A histidine sits on an exposed strand of an anti-sigma factor antagonist from Micromonospora, and that strand, with the alanine-rich helix beside it, is the site considered here. The binder is a nanobody.

Target: MREREERFHVETSVSDDAVCVRAVGVVDIATVAAFRAALWAAPARPELRVDLSGVRVLSAAGVRTLVAARLWVRAQGGELVLVDPPPVVERVLRATGLRRVMPVVAGAAPERLLAAV

Starting nanobody: QVQLVESGGGLVQAGGSLRLACIASGRTSSIKFMAWFRQAPGKEREFVAAINLNALLFYYGESVKGRFTISRDNAKNTVYLQMNRLKPEDTAVYFCAANPGVGHHVFSKEAYSFWGQGTQVTVSS

Co-folded model of the target and the binder:
């Protein structure tokens, strides 16, 4: 029951240096329009961080959307960065060749503001 | 044409929780987004959180991410803000807003056409 109600959603937050767009659930042909809407609505910042930690499925439609979003962000002078892809998503990124061209980082450590630069 | 009424504000100790509600009435079919903003004395009104009509797109200010949760009950035209782990700096008047003018301007107070009267939240240390 709950899995049907949480099929997909997106959480966006903004700071001076970045926009973080966190996708949760299944990214497929039925949900990709919402994913695309969130990515294109993000305000321009030096980084667009796409947090994939909550993604259970990334379909070909989702991959194409990430490719298009990267091109659009770069045309505006920014960088698209992938954050915390889980193993199932990491496999898709490697199989499609995107791991070689899209930066992937670990998420920010919570509550550790140790002047880490 | 749209009226927004907030409720749920009050006084709470630091570390506590509150749940705000905003009820929309009138010509609500035109609403695309509902949002919470807040204004502390002497400061500009700042963005807190927003949610779209379908409850698929959620937006948070950086200072409240992870502590506040926005949610929506479409049957009652109501939006909620669950505020956890409250801090004294969360003290402000919280305003409900609706229907941003341009989608990518969800964070901008200027994009919203309708506003509630506000509800006071006070967090004591």
């Amino acid at each position: 029951m709950r899995e049907r109600e949480e099929r997909f959603h997106v959480e966006t937050s903004v700071s001076d240096d970045a926009v973080c767009v966190r996708a949760v659930g299944v990214v497929d042909i039925a949900t990709v329009a919402a994913f695309r809407a969130a990515l294109w609505a993000a305000p321009a910042r030096p980084e667009l961080r796409v947090d994939l930690s909550g993604v259970r499925v990334l379909s070909a439609a989702g991959v194409r959307t990430l490719v298009a979003a990267r091109l659009w962000v770069r045309a505006q002078g920014g960088e698209l960065v992938l954050v915390d892809p889980p193993p199932v998503v990491e496999r898709v990124l490697r199989a499609t060749g995107l791991r070689r061209v899209m930066p992937v980082v670990a998420g920010a450590a919570p509550e550790r503001l140790l002047a880490a630069v | 044409q749209v009226q927004l009424v907030e409720s749920g504000g009050g006084l709470v100790q630091a570390g506590g929780s509150l749940r705000l509600a905003c009820i929309a009435s009138g010509r609500t079919s035109s609403i695309k987004f509902m949002a919470w903003f807040r204004q502390a004395p002497g400061k500009e009104r700042e963005f807190v959180a927003a949610i779209n009509l379908n409850a698929l797109l959620f937006y948070y200010g950086e200072s409240v991410k992870g502590r506040f949760t926005i949610s929506r009950d479409n049957a009652k035209n109501t939006v909620y803000l669950q505020m956890n782990r409250l801090k004294p700096e969360d003290t402000a008047v919280y305003f409900c807003a609706a229907n941003p003018g341009v989608g990518h301007h969800v964070f901008s107070k200027e994009a919203y056409s309708f506003w509630g009267q506000g509800t006071q939240v006070t967090v004591s240390s």

All structures and outcomes here are computed from predicted complexes, and none is measured. Residues are numbered sequentially along each chain, not by an antibody scheme.

At the start, the binder's CDR2 loop runs along the strand. The backbones of binder Leu56, Phe58 and framework Tyr60 hydrogen-bond to those of target Val10 or Thr12, with the side chains of Leu57, Phe58 and Tyr59 resting against the same stretch. Binder Lys65 hydrogen-bonds to target Ser13, and Phe107 in CDR3 meets target Val14 and Pro43. Every mutation is in the binder and is made on the running best, initially this design.

Problem: Could Leu56Pro with His105Asn strengthen binding to the target?

Solution: Yes, it is predicted to boost binding greatly. In CDR2, Pro56 keeps leucine's backbone bond to target Val10 and adds contact with Phe8, His9 and Ala34, although binder Phe58 loses its side-chain contact with Val10. Position 105 in CDR3 stays clear of the target. Proline's compact ring may both fit this spot and stiffen the loop, but the mutations are not tested separately. Both carry forward into the running best.

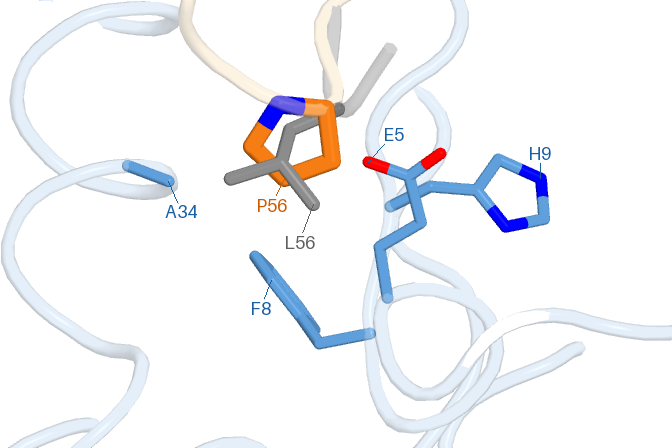
Leu56Pro near target Phe8, His9 and Ala34, with the old side chain gray, the new one orange and target residues blue. Each close-up shows one of several predicted models, with close polar atoms joined by dashes; a bond that most other predictions lack is treated as absent in the text.

Problem: Is the effect of Pro56Phe with Phe58Met enhancing, neutral or detrimental?

Solution: Strongly detrimental, by prediction. Pro56 and Phe58 normally bond to the target strand and share contact with its His9, but this mutant cannot be placed with confidence. A bulky ring at 56 may crowd the strand, or flexible methionine may replace phenylalanine poorly.

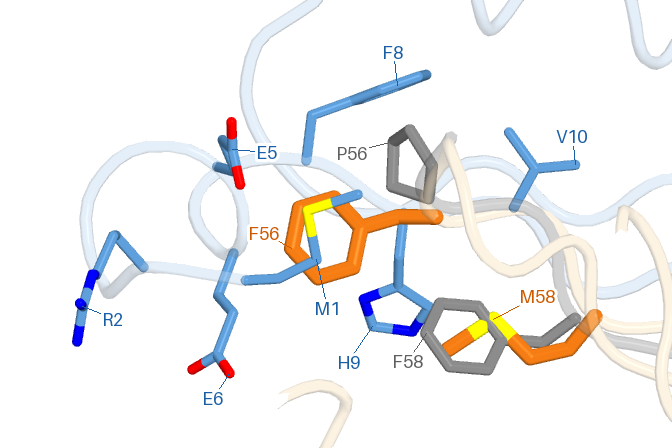
Pro56Phe and Phe58Met beside target Phe8, His9 and Val10.

Problem: Compared with the running best, does the Leu57Asn and Phe107Arg mutant bind better?

Solution: No, predicted binding falls sharply. Leu57 covers target Val10 and Ala34, while Phe107 spans Thr12, Ser13, Val14 and Pro43. With both replaced, no reliable binding mode emerges. Arginine's charge seems a poor match for that uncharged patch, though the asparagine could also contribute.

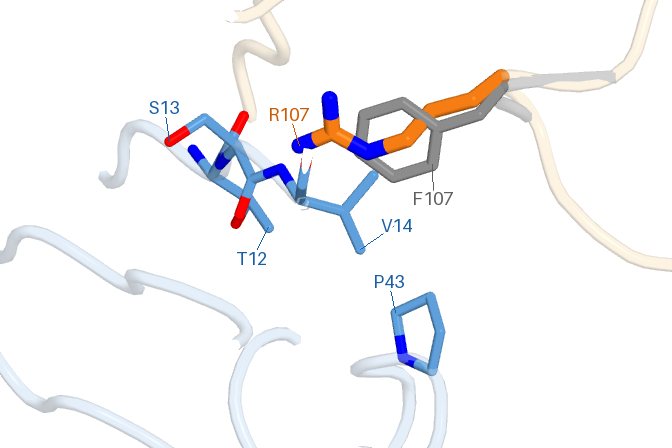
Phe107Arg, laid onto the earlier design's pose, near target Thr12, Ser13, Val14 and Pro43.

Problem: Could Pro56Glu with Phe107Tyr tighten the interaction?

Solution: No, it is expected to weaken binding greatly. The model gives no trustworthy arrangement, so new contacts cannot be read. Glutamate would bring a charge to where proline meets target Phe8 and Ala34, and tyrosine a hydroxyl to the patch around Val14. Either could be costly to bury.

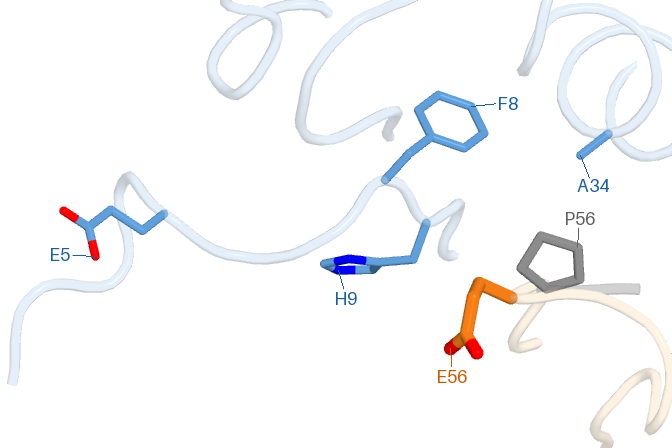
Pro56Glu among target Glu5, Phe8, His9 and Ala34.

Problem: Does Leu57Glu with Phe58Leu enhance affinity, reduce it or leave it level?

Solution: Predicted affinity drops a long way. Glu57 only brushes target Val10, Ala34, Ala37 and Ala38, whose nonpolar side chains offer its charge no partner. Leu58 retains phenylalanine's backbone bonds and its contact with target His9 and Glu11, while binder Phe107 slips off Thr12. The looser fit at 57 is a plausible cause, though Leu58 may share the cost.

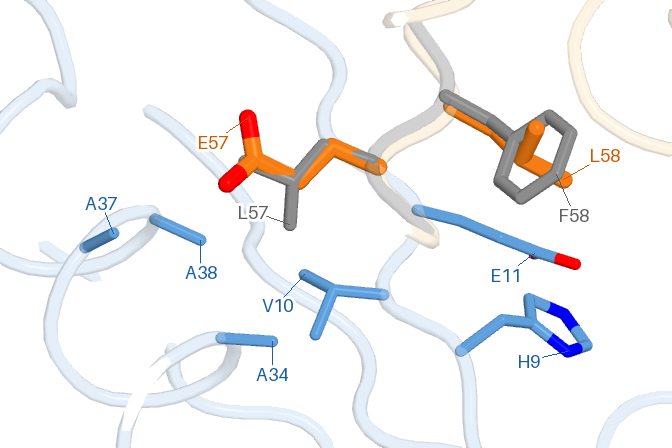
Leu57Glu and Phe58Leu with target His9, Val10, Glu11, Ala34, Ala37 and Ala38.

Problem: Does the Tyr59Ser and Phe107Met version improve on the running best?

Solution: No, it is predicted to bind far less well. Tyr59, in CDR2, and Phe107 both lean on target Thr12, and without their rings the docking becomes uncertain. Small serine and flexible methionine may provide too little firm surface there.

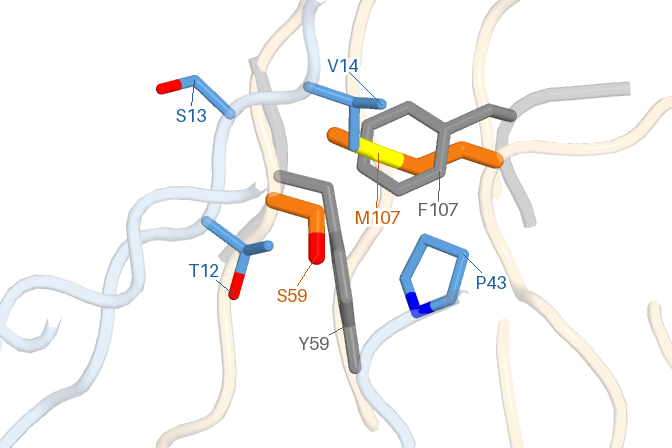
Tyr59Ser and Phe107Met near target Thr12, Ser13, Val14 and Pro43.

Problem: Could Pro56Leu with Phe107Val give a firmer hold?

Solution: No, modelled binding weakens. Leu56 keeps the backbone bond but gives up proline's contact with target Phe8, His9 and Ala34. The shorter Val107 holds Val14 and Pro43 but loses Thr12 and Ser13. Binder Leu57 gains target Ala38, and binder Tyr60 and Glu62 form backbone bonds to Val14, yet these apparently fail to compensate.

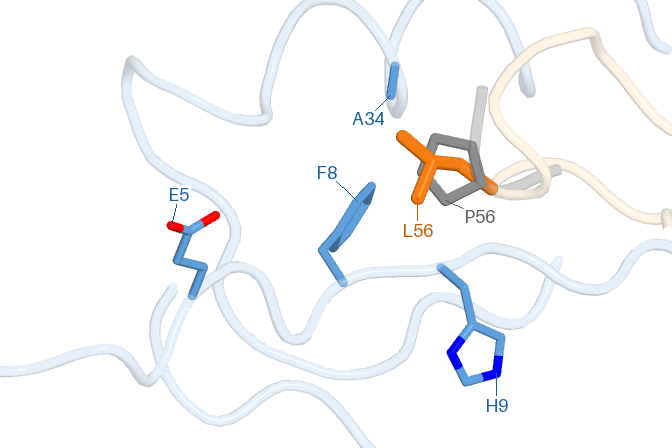
Pro56Leu beside target Phe8, His9 and Ala34.

Problem: Would you class Pro56Ala with Phe58Tyr as enhancing, neutral or detrimental?

Solution: Detrimental, in the model. Ala56 still touches target His9 and bonds to Val10, but falls short of Phe8 and Ala34. Tyr58 repeats phenylalanine's contacts, with no new bond from its hydroxyl. The missing proline ring is the more visible explanation.

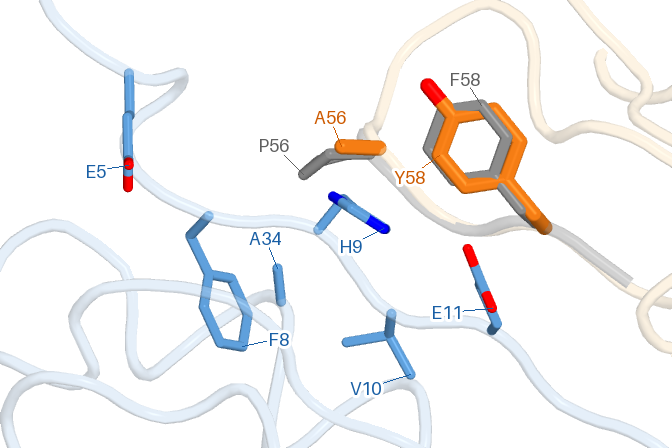
Pro56Ala and Phe58Tyr with target Phe8, His9, Val10, Glu11 and Ala34.

Problem: Against the running best, is binding improved by Tyr59Pro with Phe107Tyr?

Solution: No, computed binding declines steeply, and the mutant's position on the target is unresolved. Both original rings touch target Thr12. Proline at 59 may distort the backbone between binder Phe58 and Tyr60, which pair with the target strand, and the hydroxyl at 107 may add its own penalty.

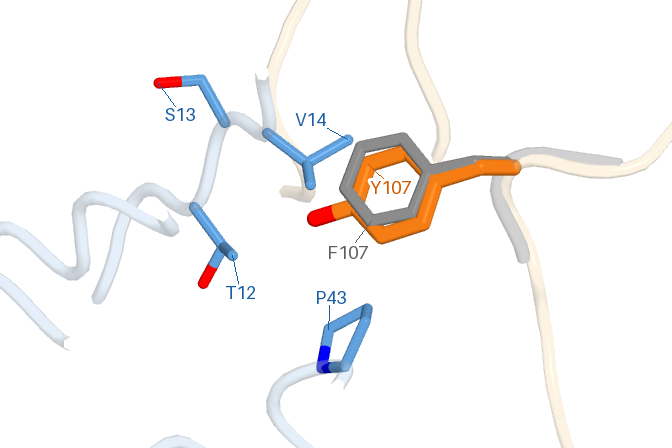
Phe107Tyr, laid onto the earlier design's pose, beside target Thr12, Ser13, Val14 and Pro43.

Problem: Could Leu57Trp with Tyr59Ala raise affinity?

Solution: No, it is predicted to lower affinity considerably. Trp57 keeps target Val10 but trades Ala34 for Ala38, while Ala59 still touches Thr12. The nanobody shifts, and its Tyr60 and Glu62 form backbone bonds to target Val14. Tryptophan may be too large to sit between strand and helix, and alanine offers much less surface than tyrosine.

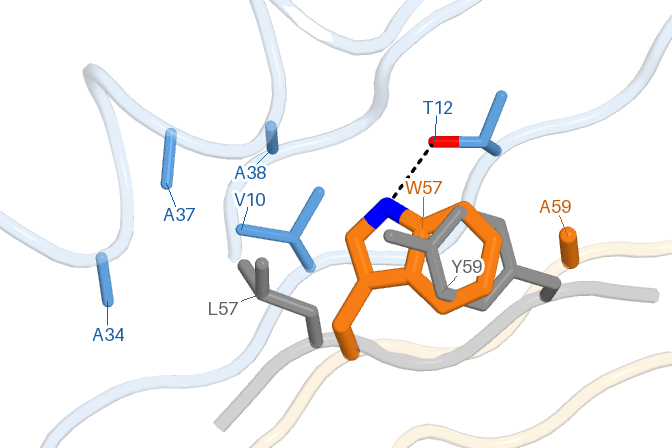
Leu57Trp and Tyr59Ala near target Val10, Thr12, Ala34, Ala37 and Ala38.

Problem: Is Ala55Leu with His104Asn enhancing, neutral or detrimental for affinity?

Solution: Enhancing, by prediction. Neither original residue has a lasting contact with the target. Now Leu55 in CDR2 grazes target Ala34 and Ala37, Asn104 in CDR3 grazes Ala41, and binder Leu57 gains Ala38. Fuller coverage of the nonpolar helix face probably helps, although neither mutation can be credited alone. Both join the running best.

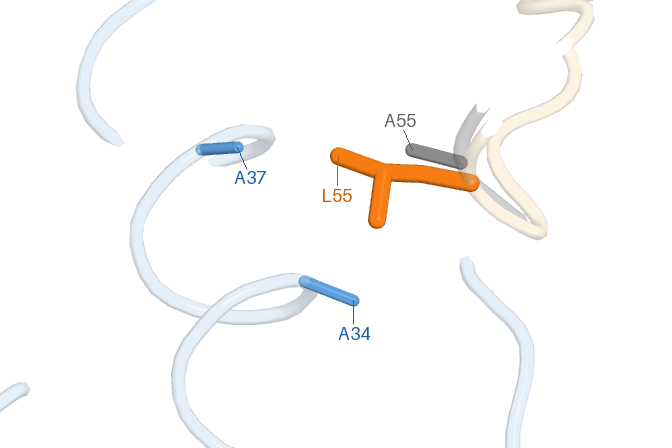
Ala55Leu beside target Ala34 and Ala37.

Problem: Does the Asn104Tyr and Phe107Leu mutant bind better than this running best?

Solution: No, it is expected to bind much more weakly. Tyr104 loses the light touch on target Ala41. Leu107 keeps Val14 and Pro43 but lets go of Thr12 and Ser13, though binder Lys65 settles against Ser13. Leucine is hydrophobic, but seems to lack the reach of a flat ring.

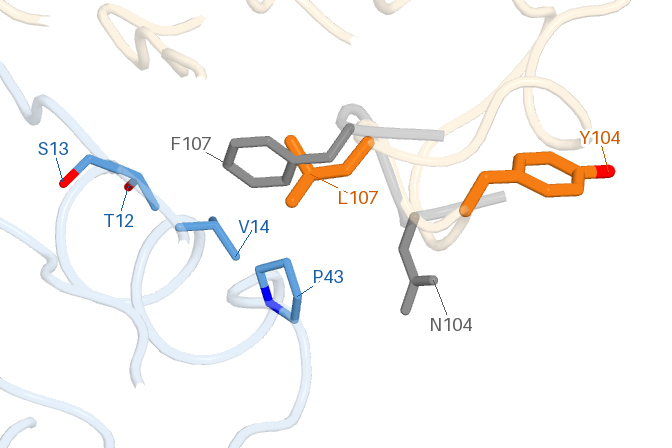
Asn104Tyr and Phe107Leu with target Thr12, Ser13, Val14 and Pro43.

Problem: Could Leu57Asn with Asn99Val boost binding?

Solution: No, predicted binding stays about level, and the running best stands. Asn57 keeps target Val10 and Ala34, loses Ala37 and Ala38, and hydrogen-bonds to the backbone of Ala34, perhaps offsetting the lost surface. Position 99 in CDR3 remains off the interface. This tolerance points toward Phe107Arg as the main trouble in the earlier Leu57Asn mutant, although the surrounding design has since changed.

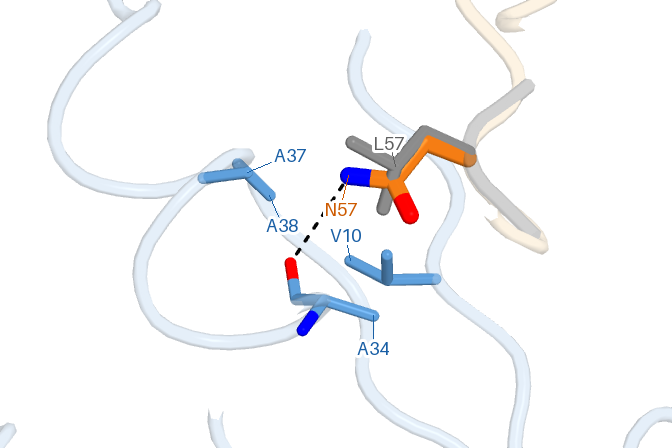
Leu57Asn near target Val10, Ala34, Ala37 and Ala38.

Problem: Does Phe58Trp with Phe107Trp help affinity, harm it or make no difference?

Solution: It does great harm to predicted affinity. Trp58 makes the same contacts as phenylalanine. Trp107 holds target Thr12, Ser13 and Val14 but loses Pro43, while binder Leu57 loses Ala38 and Lys65 leans on Ser13. The larger rings may keep the nanobody from seating closely.

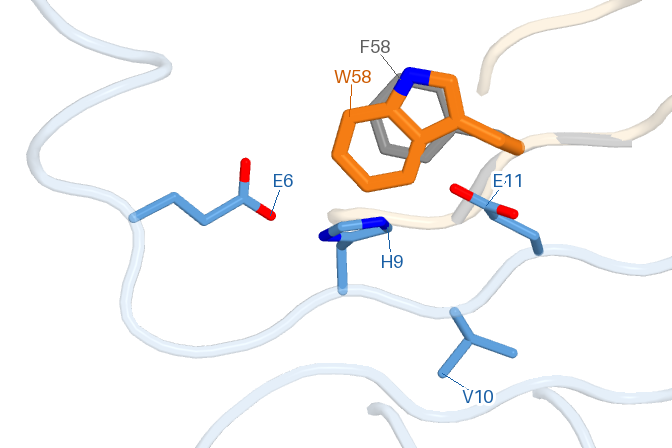
Phe58Trp beside target His9, Val10 and Glu11.

Problem: Compared with the running best, does Phe58His with Phe107Leu improve binding?

Solution: No, modelled binding declines sharply. His58 preserves the old contacts and adds a hydrogen bond to the backbone of target Val10. Leu107 again misses Thr12 and Ser13, with binder Lys65 resting against the latter. The extra bond evidently does not offset the reduced coverage, or the possible cost of a more polar ring at 58.

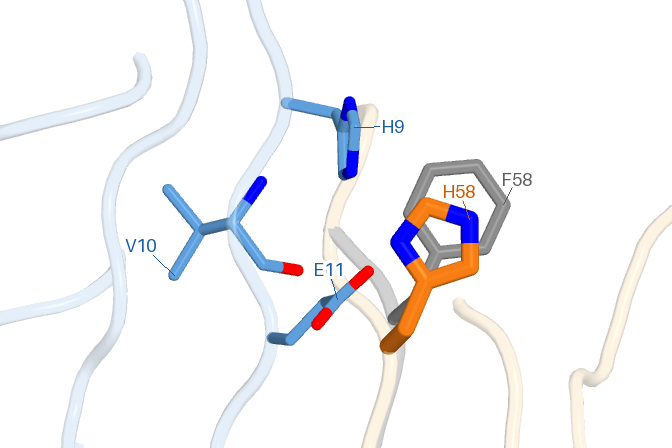
Phe58His with target His9, Val10 and Glu11.

Problem: Could Leu55Trp with Phe107Ala strengthen the complex?

Solution: No, it is predicted to reduce binding. Trp55 lies more fully on the target helix, across Ala33, Ala34 and Ala37, but Ala107 only skims Val14 and Pro43. The nanobody shifts: its Pro56 leaves target Phe8 and Ala34, its Lys65 swaps the Ser13 hydrogen bond for simple contact, and its Tyr60 and Glu62 bond to the Val14 backbone. The gains seem too small to repay the losses.

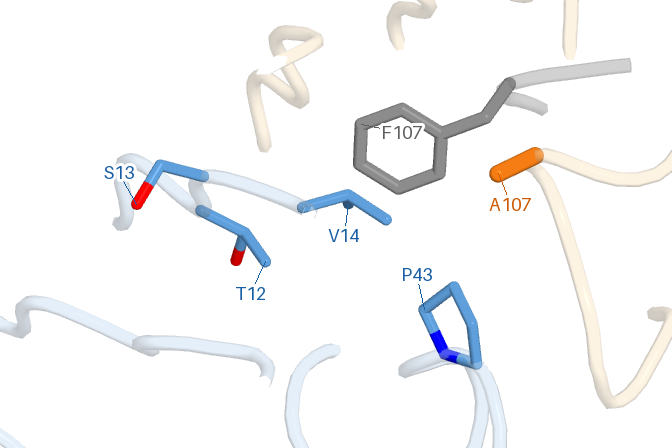
Phe107Ala near target Thr12, Ser13, Val14 and Pro43.

Problem: Is Lys32Tyr with Phe58His enhancing, neutral or detrimental?

Solution: Strongly detrimental, as computed. Position 32 in CDR1 has no stable target contact either way. His58 keeps phenylalanine's contacts, this time without the extra bond, and binder Lys65 adds contact with target Ser13. The contacts do not explain the drop.

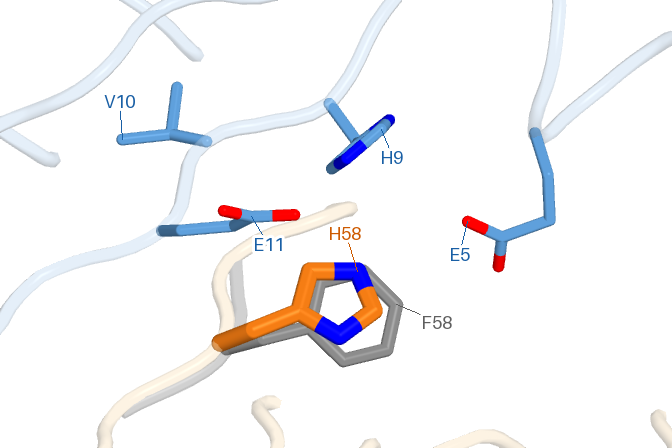
Phe58His beside target Glu5, His9, Val10 and Glu11.

Problem: Does the Leu57Ala and Asn105Gly version outdo the running best?

Solution: No, predicted binding declines. Ala57 just reaches target Val10 and Ala34 and loses Ala37 and Ala38, while Gly105 gives up a faint contact with Pro43. The binder shifts, with its Phe107 leaving target Ser13 and its Lys65 pressing against it. Alanine probably underfills the space at 57, without asparagine's compensating hydrogen bond.

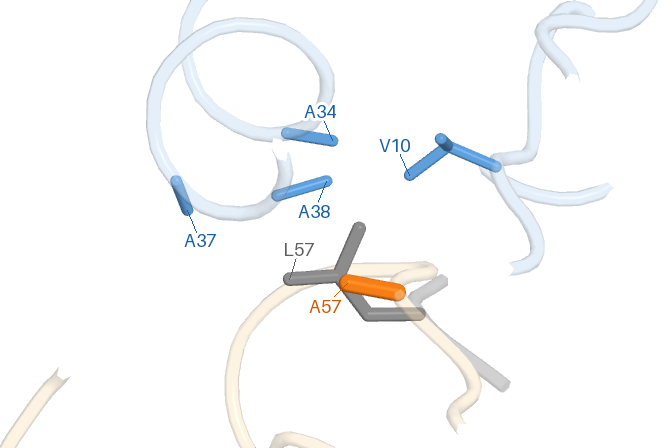
Leu57Ala with target Val10, Ala34, Ala37 and Ala38.

The best design overall carries Ala55Leu, Leu56Pro, His104Asn and His105Asn. Its interface is modelled with confidence, and it is predicted to bind far better than the start.

Final nanobody: QVQLVESGGGLVQAGGSLRLACIASGRTSSIKFMAWFRQAPGKEREFVAAINLNLPLFYYGESVKGRFTISRDNAKNTVYLQMNRLKPEDTAVYFCAANPGVGNNVFSKEAYSFWGQGTQVTVSS

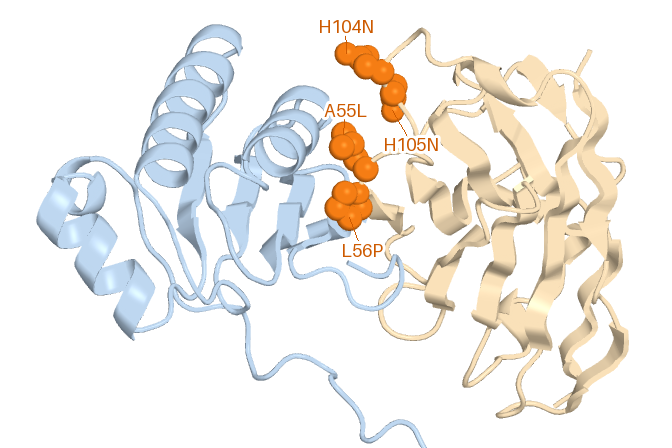
The final complex, with the target pale blue, the binder pale orange and side chains that differ from the start as orange spheres.

For this target, the predictions favor a binder that pairs its backbone with target Val10 and Thr12 through positions 56, 58 and 60, with Lys65 bonding to Ser13. Around that pairing they favor closely fitted, mostly nonpolar side chains: proline at 56 against target Phe8, His9 and Ala34, phenylalanine at 58 over His9 and Glu11, tyrosine at 59 on Thr12, and phenylalanine at 107 spanning Thr12 to Val14 and Pro43. Position 57 suits leucine between Val10 and the helix, though a hydrogen-bonding asparagine appears tolerable. Leucine at 55 with asparagine at 104 lightly extends the helix contact.

The predictions argue against charges at 56, 57 or 107, tryptophan at 57, 58 or 107, and trimming these side chains or Tyr59. Since the mutations all come in pairs, each individual preference is an inference. Extra hydrogen bonds alone are a poor guide, as several mutants gain them and are still predicted to bind more weakly.